# Side-chain changes in a minibinder against Bm11347

The target is Bm11347, from Brugia.

Target sequence: MLFFKVQKVCTTIREHILSLDDIHITDLYTTVILTYLKEQPPQVSKALLALREQSLKLPHGKELEKKWIAYVSLLAPTENLFNVALSTYDLNLTLAVAENSQMDPKEYLPLLADFQTQSSPAYQKFKIDIYLGMFRRAIRNLSELDDRWNEAAEIIKRQNLYTEALIVYRGKKTYLACILTILFCKDL

Starting minibinder: SISDFFERLLDDSGDFDEIFDRLASLLLNILRSAKNSSGSEVSKIIEEVIDLLIQLDVIEARRRRRRR

A model of the two together, with the target as the first chain:
């Protein structure tokens, strides 16, 4: 409601630029990024995903990606751009963001390597979500893995996510275990 | 300057939709002219105009609340 017209203007600018040829789109791409950052609330993760997608279309896109990440770092109203990048589940984008930051490689490289080595995409996303403290999203990702119910149950109990668990596990093999866990824990 | 233009529009007008439309038209003219300017120059000007549009919405919301 507040800022509805501003949101429409941002969308219109973005659509106009994206309707141009590739040379002009690339030259004006900082404006595409800007329109995401000026949305209310600011769409920082969308800006990062957009610059990643555009850079992958270009033969020398890695240099542009670095330039565009620096632009986002300057203008984005966030204290933790690394965590915003990580929330997209794009580990290559997250690495690029970290390389353009003041972060210690001795800390972020082992962290990203641990995420990268997970054999299941769902478990990788779960581990990322736990690191970010996004527990509702974490149990959604973990629920895709039938053999991880015990780990999910501990998070549901610790984070008091009983209502979300009923929604997420509806139709899953472990739904009965979910119901019994909730009844047992709420009675205790 | 764009800021001076905005202040004149606020002084002259009682219609916030008209002020918004004039700023939006300025944005479209900037975009149509953009191929003759660097992308960083275009971004800077567009940021200024968007910030004025945000300010306009805040001013409008305050005036609606200030009824006495």
């Amino acid at each position: 409601m507040l800022f509805f017209k501003v949101q429409k203007v941002c969308t219109t600018i973005r659509e106009h630029i994206l309707s141009l040829d590739d040379i002009h789109i690339t030259d004006l791409y900082t404006t595409v990024i800007l329109t995401y950052l000026k949305e209310q609330p600011p769409q920082v993760s969308k800006a990062l995903l957009a610059l990643r997608e555009q850079s992958l279309k270009l033969p020398h896109g890695k240099e542009l990606e670095k330039k565009w990440i620096a632009y986002v770092s300057l203008l984005a109203p966030t204290e933790n751009l690394f965590n915003v990048a990580l929330s997209t589940y794009d580990l290559n984008l997250t690495l690029a963001v970290a390389e353009n930051s003041q972060m210690d490689p001795k800390e972020y490289l082992p962290l990203l390597a641990d995420f990268q080595t997970q054999s299941s995409p769902a478990y990788q996303k779960f581990k990322i979500d736990i690191y970010l403290g996004m527990f509702r999203r974490a149990i959604r990702n973990l629920s895709e893995l039938d053999d991880r119910w015990n780990e999910a149950a501990e998070i549901i109990k610790r984070q008091n996510l009983y209502t979300e668990a009923l929604i997420v596990y509806r139709g899953k093999k472990t739904y009965l275990a979910c119901i019994l866990t909730i009844l047992f824990c709420k009675d205790l | 300057s764009i800021s001076d233009f905005f202040e004149r529009l606020l002084d002259d007008s009682g219609d916030f939709d008209e002020i918004f439309d004039r700023l939006a038209s300025l944005l479209l003219n900037i975009l149509r002219s953009a191929k003759n300017s660097s992308g960083s120059e275009v971004s800077k000007i567009i940021e200024e105009v968007i910030d004025l549009l945000i300010q306009l919405d805040v001013i409008e919301a305050r005036r609606r609340r200030r009824r006495r």

All structures and outcomes here were computed, and no affinity was measured.

## 1. Lys35 to Tyr

The first variant changed Lys35 to Tyr in a binder loop, where the lysine grazed target His24. The predicted effect was negative relative to the parent, the best design so far, which was kept. The ring lay against target Leu20 and His24, so this added contact did not explain the result.

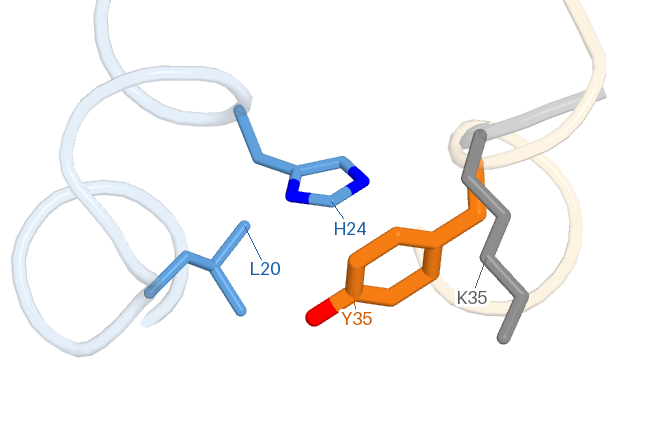
Binder Lys35 to Tyr near target Leu20 and His24, with the old side chain gray, the new one orange and target residues blue. Dashes in these pictures mark polar contacts in a single prediction; the text follows the consensus of the predictions, so the two can differ.

## 2. Gly39 to Ala, Val42 to Ala, Ile46 to Val

These changes fell in the binder's third helix. Gly39 skimmed the target around Asp27, Val42 rested on target Leu28, and Ile46 met target Thr31 and Leu34. The variant was inferior by the score and was dropped. Ala39 reached Asp27, but Ala42 hardly met Leu28 and Val46 lost Leu34. The shorter side chains may have left this patch underfilled.

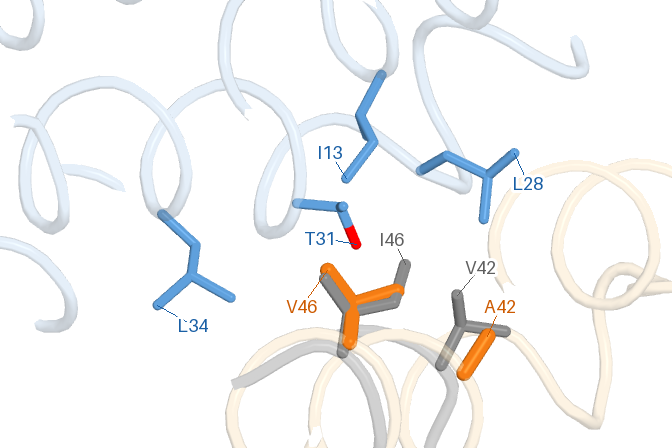
Ile46 to Val and Val42 to Ala, with target Leu28, Thr31 and Leu34.

## 3. Phe20 to Trp, Leu53 to Ile, Ala61 to Ser

Phe20, in the binder's second helix, covered target Lys5 and Val9. From the third helix, Leu53 also met Val9, and Ala61 brushed target Leu2. Together the changes were predicted to be strongly deleterious, and the parent stayed. No reliable complex emerged. Reshaping both partners of Val9 may have spoiled the fit, though no change was isolated.

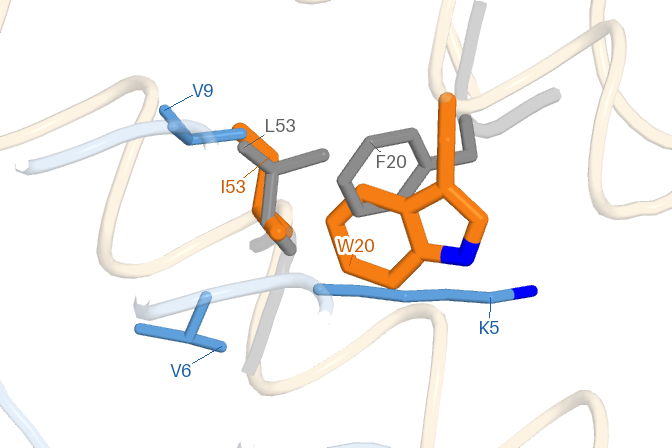
Phe20 to Trp and Leu53 to Ile, with target Lys5, Val6 and Val9.

## 4. Phe20 to Glu

Changing only Phe20 to Glu put an acid where the ring had met target Lys5 and Val9. The predicted effect was negative, so Phe20 remained. Glutamate formed a salt bridge with Lys5 but lost Val9, suggesting that the charge pair could not replace the nonpolar contact.

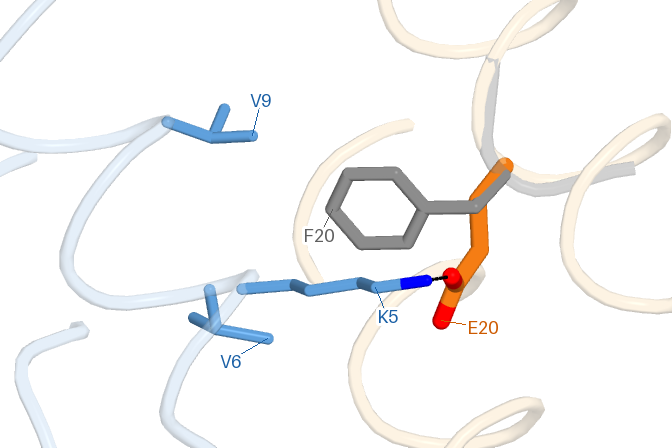
Phe20 to Glu, with target Lys5, Val6 and Val9.

## 5. Phe20 to Asp

Next, the same ring over target Lys5 and Val9 gave way to a shorter acid. This variant was far inferior by the score and was discarded. Asp20 scarcely reached Lys5, and the binder shifted. Its Asp17 lost a salt bridge to Lys5, while its Leu27 and Leu31 left target Ile13. Aspartate probably offered neither the ring's greasy surface nor glutamate's reach.

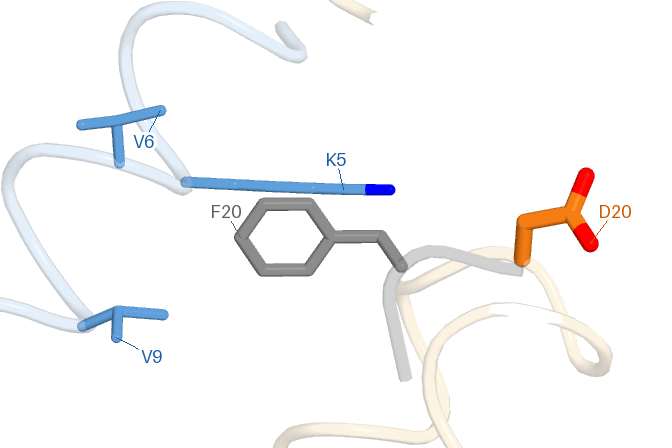
Phe20 to Asp, with target Lys5, Val6 and Val9.

## 6. Val58 to Ile

Val58, in the binder's third helix, leaned on target Phe3. Changing it to Ile was predicted to be neutral, and the parent was retained. Isoleucine made the same contact, so the extra carbon apparently added little.

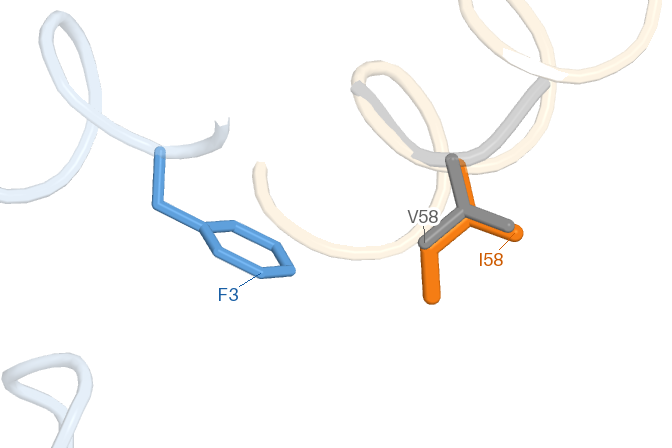
Val58 to Ile beside target Phe3.

## 7. Asp51 to Ile

Asp51, also in the third helix, formed a salt bridge with target Lys38. The predicted effect of changing it to Ile was strongly negative, and Asp51 stayed. The binder could no longer be placed with confidence. Since isoleucine cannot pair with a positive charge, the missing salt bridge was a likely cause.

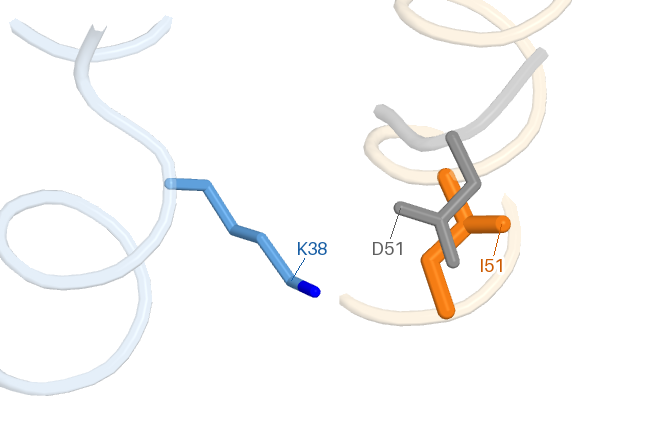
Asp51 to Ile beside target Lys38.

## 8. Phe20 to Met, Glu47 to Arg, Leu53 to Gly

Binder Phe20 and Leu53 flanked target Val9, while Glu47 lay against target Leu34 and paired with target Lys38. The combination was predicted to be highly deleterious and was rejected. No dependable binding geometry was found. Arginine could repel Lys38, and glycine removes a side chain and weakens helices, but these effects could not be separated from that of Met20.

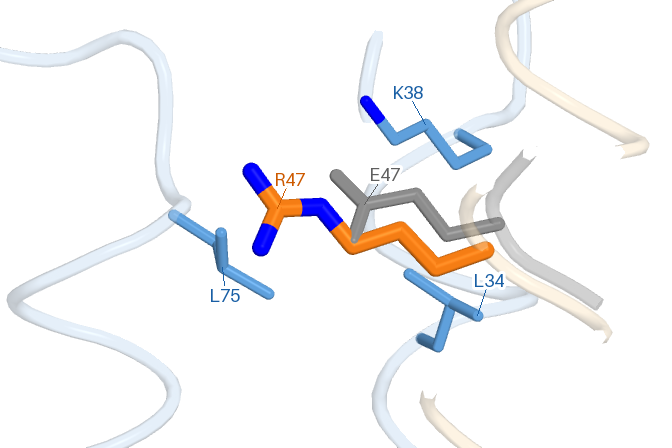
Glu47 to Arg, with target Leu34, Lys38 and Leu75.

## 9. Leu31 to Tyr, Val42 to His, Asp57 to Ile

Leu31, in the binder's second helix, nestled against target Ile13, His16 and Ile17. Binder Val42 met target Leu28, and Asp57 touched target Phe3. By the score, the variant was much inferior, leaving the parent in place. Its position on the target was uncertain. Larger, more polar rings at 31 and 42 may have fitted poorly where aliphatic side chains had sat.

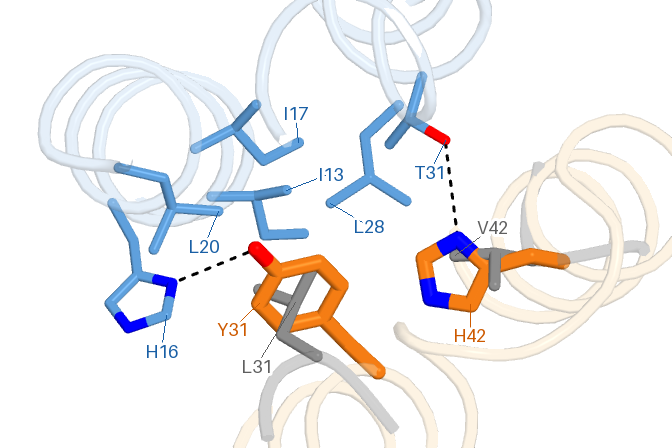
Leu31 to Tyr and Val42 to His, with target Ile13, His16, Ile17 and Leu28.

## 10. Glu47 to Met

Here the only change was to binder Glu47, the neighbor of target Leu34 and salt-bridge partner of target Lys38. The predicted effect was negligible, and the change was not adopted. Methionine kept contact with both and reached target Leu75, while binder Ser43 traded hydrogen bonds with target Thr31 for one with target Tyr71. New nonpolar contact plausibly offset the lost charge pair.

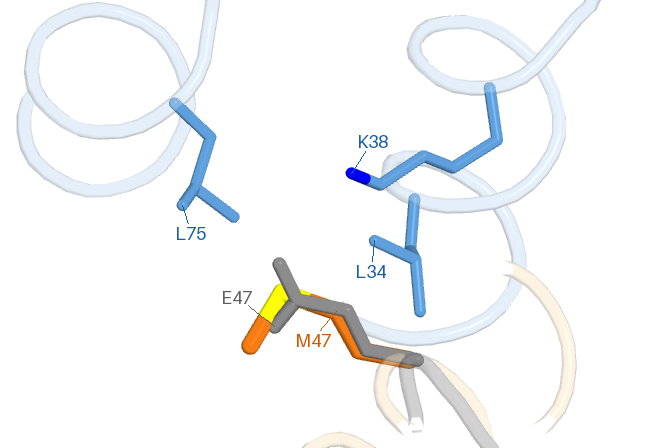
Glu47 to Met, with target Leu34, Lys38 and Leu75.

## 11. Asp17 to Leu, Leu31 to Gln, Ile46 to Val

In the parent, Asp17 paired with target Lys5, Leu31 covered target Ile13, His16 and Ile17, and Ile46 met target Thr31 and Leu34. The predicted effect was severely negative, and none of the changes was kept. The model gave no trustworthy complex. Removing a charge, making a greasy contact polar and shortening another could each have contributed.

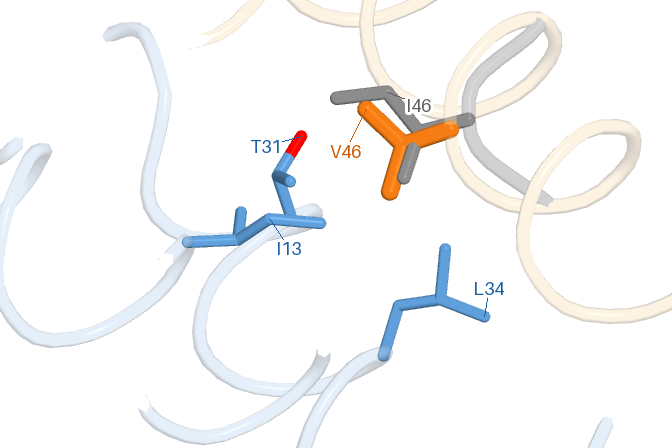
Ile46 to Val, with target Ile13, Thr31 and Leu34.

## 12. Asp57 to Glu

Asp57, in the binder's third helix, touched target Phe3. Lengthening it to Glu was predicted to be beneficial, and this variant became the parent. Glutamate hydrogen-bonded to the target backbone from Phe3 through Val6 and lay against Phe3, Lys5 and Val6. Binder Phe16 and Asp21 also engaged Lys5. The extra methylene probably let the carboxylate reach backbone NH groups, which are often exposed where a helix begins.

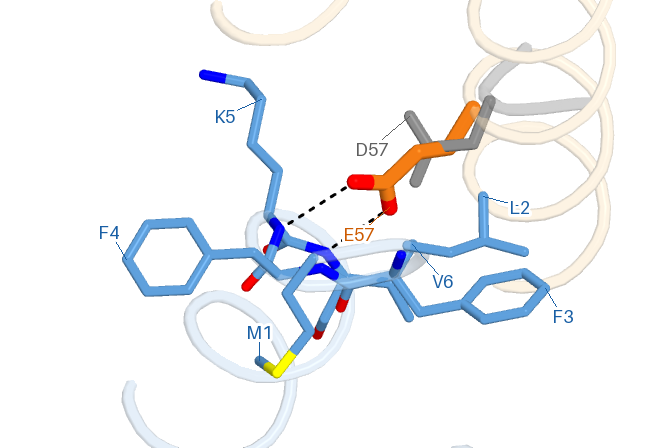
Asp57 to Glu, with target Phe3, Phe4, Lys5 and Val6.

## 13. Asp4 to Glu, Gly14 to Val, Gly39 to Pro

Neither Asp4, in the binder's first helix, nor Gly14, in the following loop, had a lasting target contact. Gly39 lay lightly near target Asp27. The variant was far inferior by the score, so the Glu57 parent stood. Pro39 settled against Asp27, but binder Phe16 and Asp21 lost target Lys5. Valine may have strained a loop suited to glycine, although the contacts left the cause unclear.

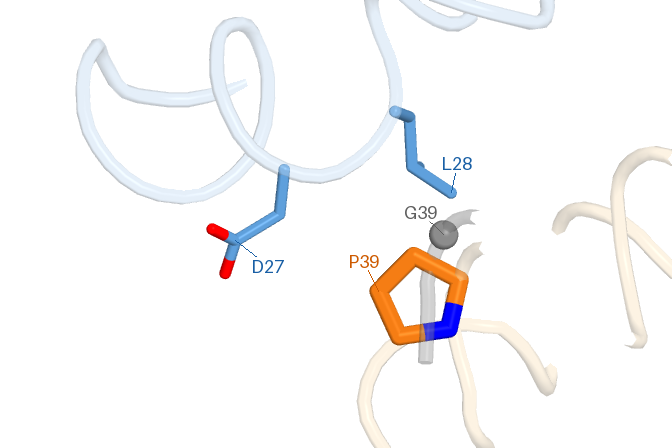
Gly39 to Pro, with target Asp27 and Leu28.

## 14. Leu53 to Pro

Leu53 sat within the binder's third helix, against target Val9. Proline there was predicted to be strongly deleterious and was not retained. No convincing complex was obtained. Proline lacks the backbone NH needed within a helix, so it probably distorted the helix as well as removing leucine's contact.

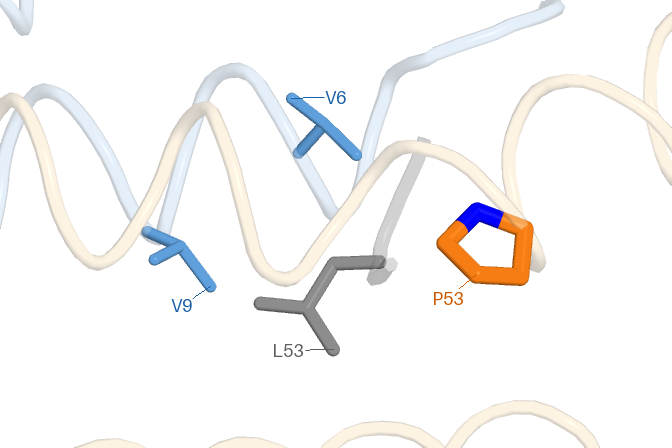
Leu53 to Pro laid onto the parent's pose, with target Val6 and Val9.

## 15. Ala24 to Gly, Leu27 to Ala, Gly39 to Arg, Glu47 to His

On the binder's second helix, Ala24 grazed target Val9 and Leu27 rested on target Ile13. On the third, Gly39 skimmed target Asp27, and Glu47 paired with target Lys38. The predicted effect was negative, and the parent was kept. Arg39 met target Asp27 and Leu28, and His47 reached target Leu75 but gave up the salt bridge. Ala27 hardly touched Ile13. Thinning the second helix's nonpolar face may have outweighed the gains.

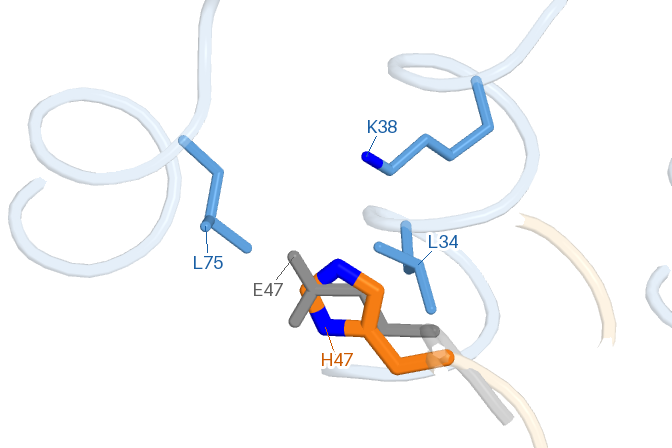
Glu47 to His, with target Leu34, Lys38 and Leu75.

## 16. Phe16 to Met, Phe20 to Leu, Ile46 to Met

Binder Phe16 touched target Lys5, Phe20 spanned target Lys5, Val6 and Val9, and Ile46 met target Thr31 and Leu34. This variant proved far inferior by the score and was set aside. Met16 made no lasting contact, Leu20 kept only Lys5, and Met46 kept only Thr31. Binder Asp17 also lost its salt bridge. All three replacements were hydrophobic, suggesting that shape mattered too.

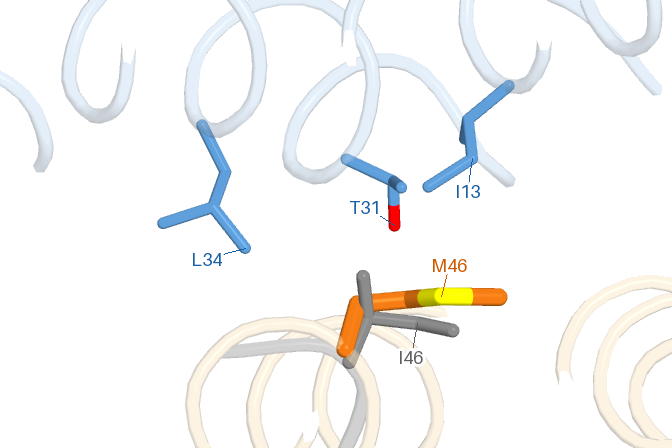
Ile46 to Met, with target Ile13, Thr31 and Leu34.

## 17. Leu28 to Met, Gly39 to Pro, Ser43 to Asn

The binder's Leu28 touched target Thr12, Gly39 lay near target Asp27, and Ser43 hydrogen-bonded to target Thr30 and Thr31. The predicted effect was positive, and all three changes entered the new parent. Asn43 rested on Thr30 and bonded to Thr31, its backbone and target Tyr71. Pro39 met Asp27, while Met28 only brushed Thr12.

The longer amide may have suited this hydroxyl-rich patch, and proline is often tolerated at a helix's start. Neither could be credited alone, and Pro39 had also appeared in the unsuccessful variant 13.

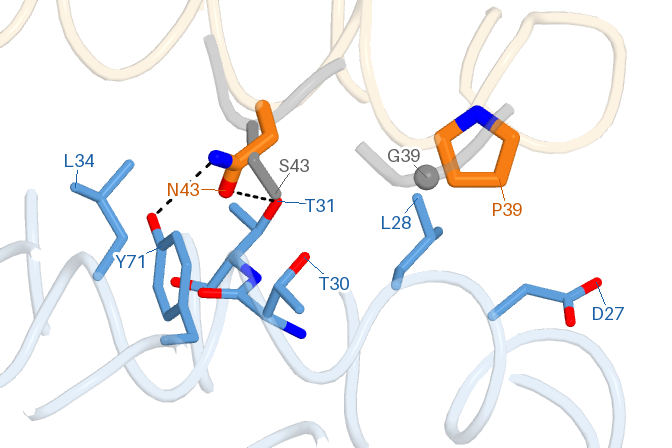
Ser43 to Asn and Gly39 to Pro, with target Asp27, Thr30, Thr31 and Tyr71.

## 18. Val49 to Ile, Ile50 to Leu, Ile59 to Leu, Glu60 to Lys

In the binder's third helix, Ile50 met target Ile13 and Lys38, and Glu60 grazed target Lys5. Val49 and Ile59 had no steady target contact. The variant was superior by the score and replaced the parent. Leu50 added target Leu34 to its contacts, while Ile49 and Leu59 remained without steady partners. Lys60 brought a like charge near Lys5, and binder Glu57 lost some contacts. A better fit at 50 was a plausible but untested explanation.

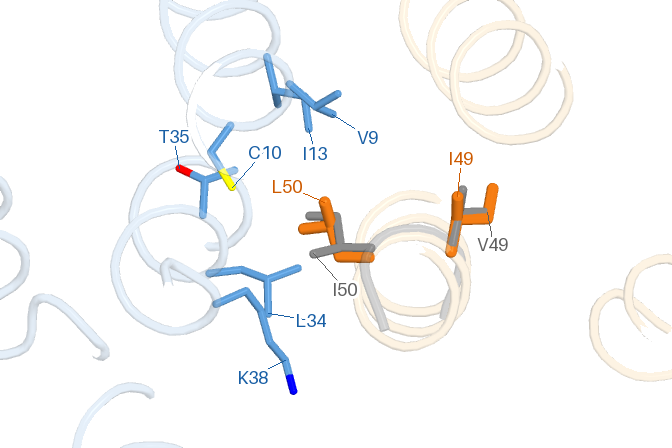
Ile50 to Leu and Val49 to Ile, with target Ile13, Leu34 and Lys38.

## The final design

The best design combined the changes from variants 12, 17 and 18. It was far superior to the start by the score, with a confidently predicted interface.

Final sequence: SISDFFERLLDDSGDFDEIFDRLASLLMNILRSAKNSSPSEVNKIIEEILDLLIQLEVLKARRRRRRR

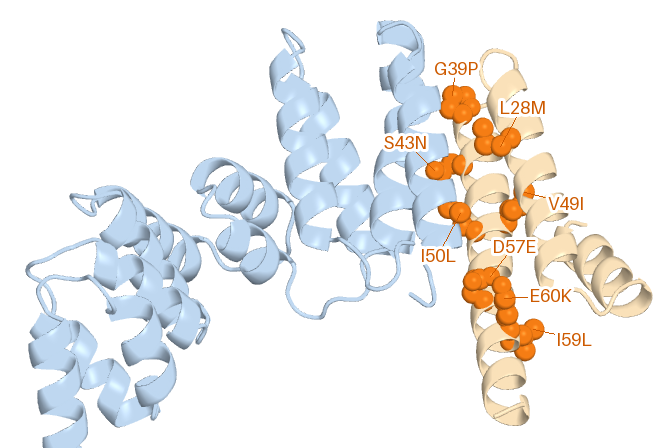
The final complex, with the target pale blue, the binder pale orange and side chains that differ from the start as orange spheres.

## What the target wants

The predictions favored nonpolar side chains from the binder's second and third helices along the target's helical surface. Phe20 and Leu53 covered target Val9, Leu27 and Leu31 covered target Ile13, Val42 met target Leu28, and Ile46 and Leu50 met target Leu34. The evidence was most direct for Phe20, since most of the others were changed only in groups.

Acids were favored around the target's lysines, with binder Asp17 and Asp21 at Lys5 and, especially, Asp51 at Lys38. Position 47 accepted Glu or Met, and position 58 accepted Val or Ile. Glu was preferred to Asp at 57, beside target Phe3, the only single change predicted to be beneficial. Asn43 suited target Thr31 and Tyr71, though its support came from a combination.

The predictions argued against acids at binder position 20, a hydrophobic replacement for Asp51 and proline within the third helix at 53. Combinations that shrank the main nonpolar contacts or made them polar also fared poorly.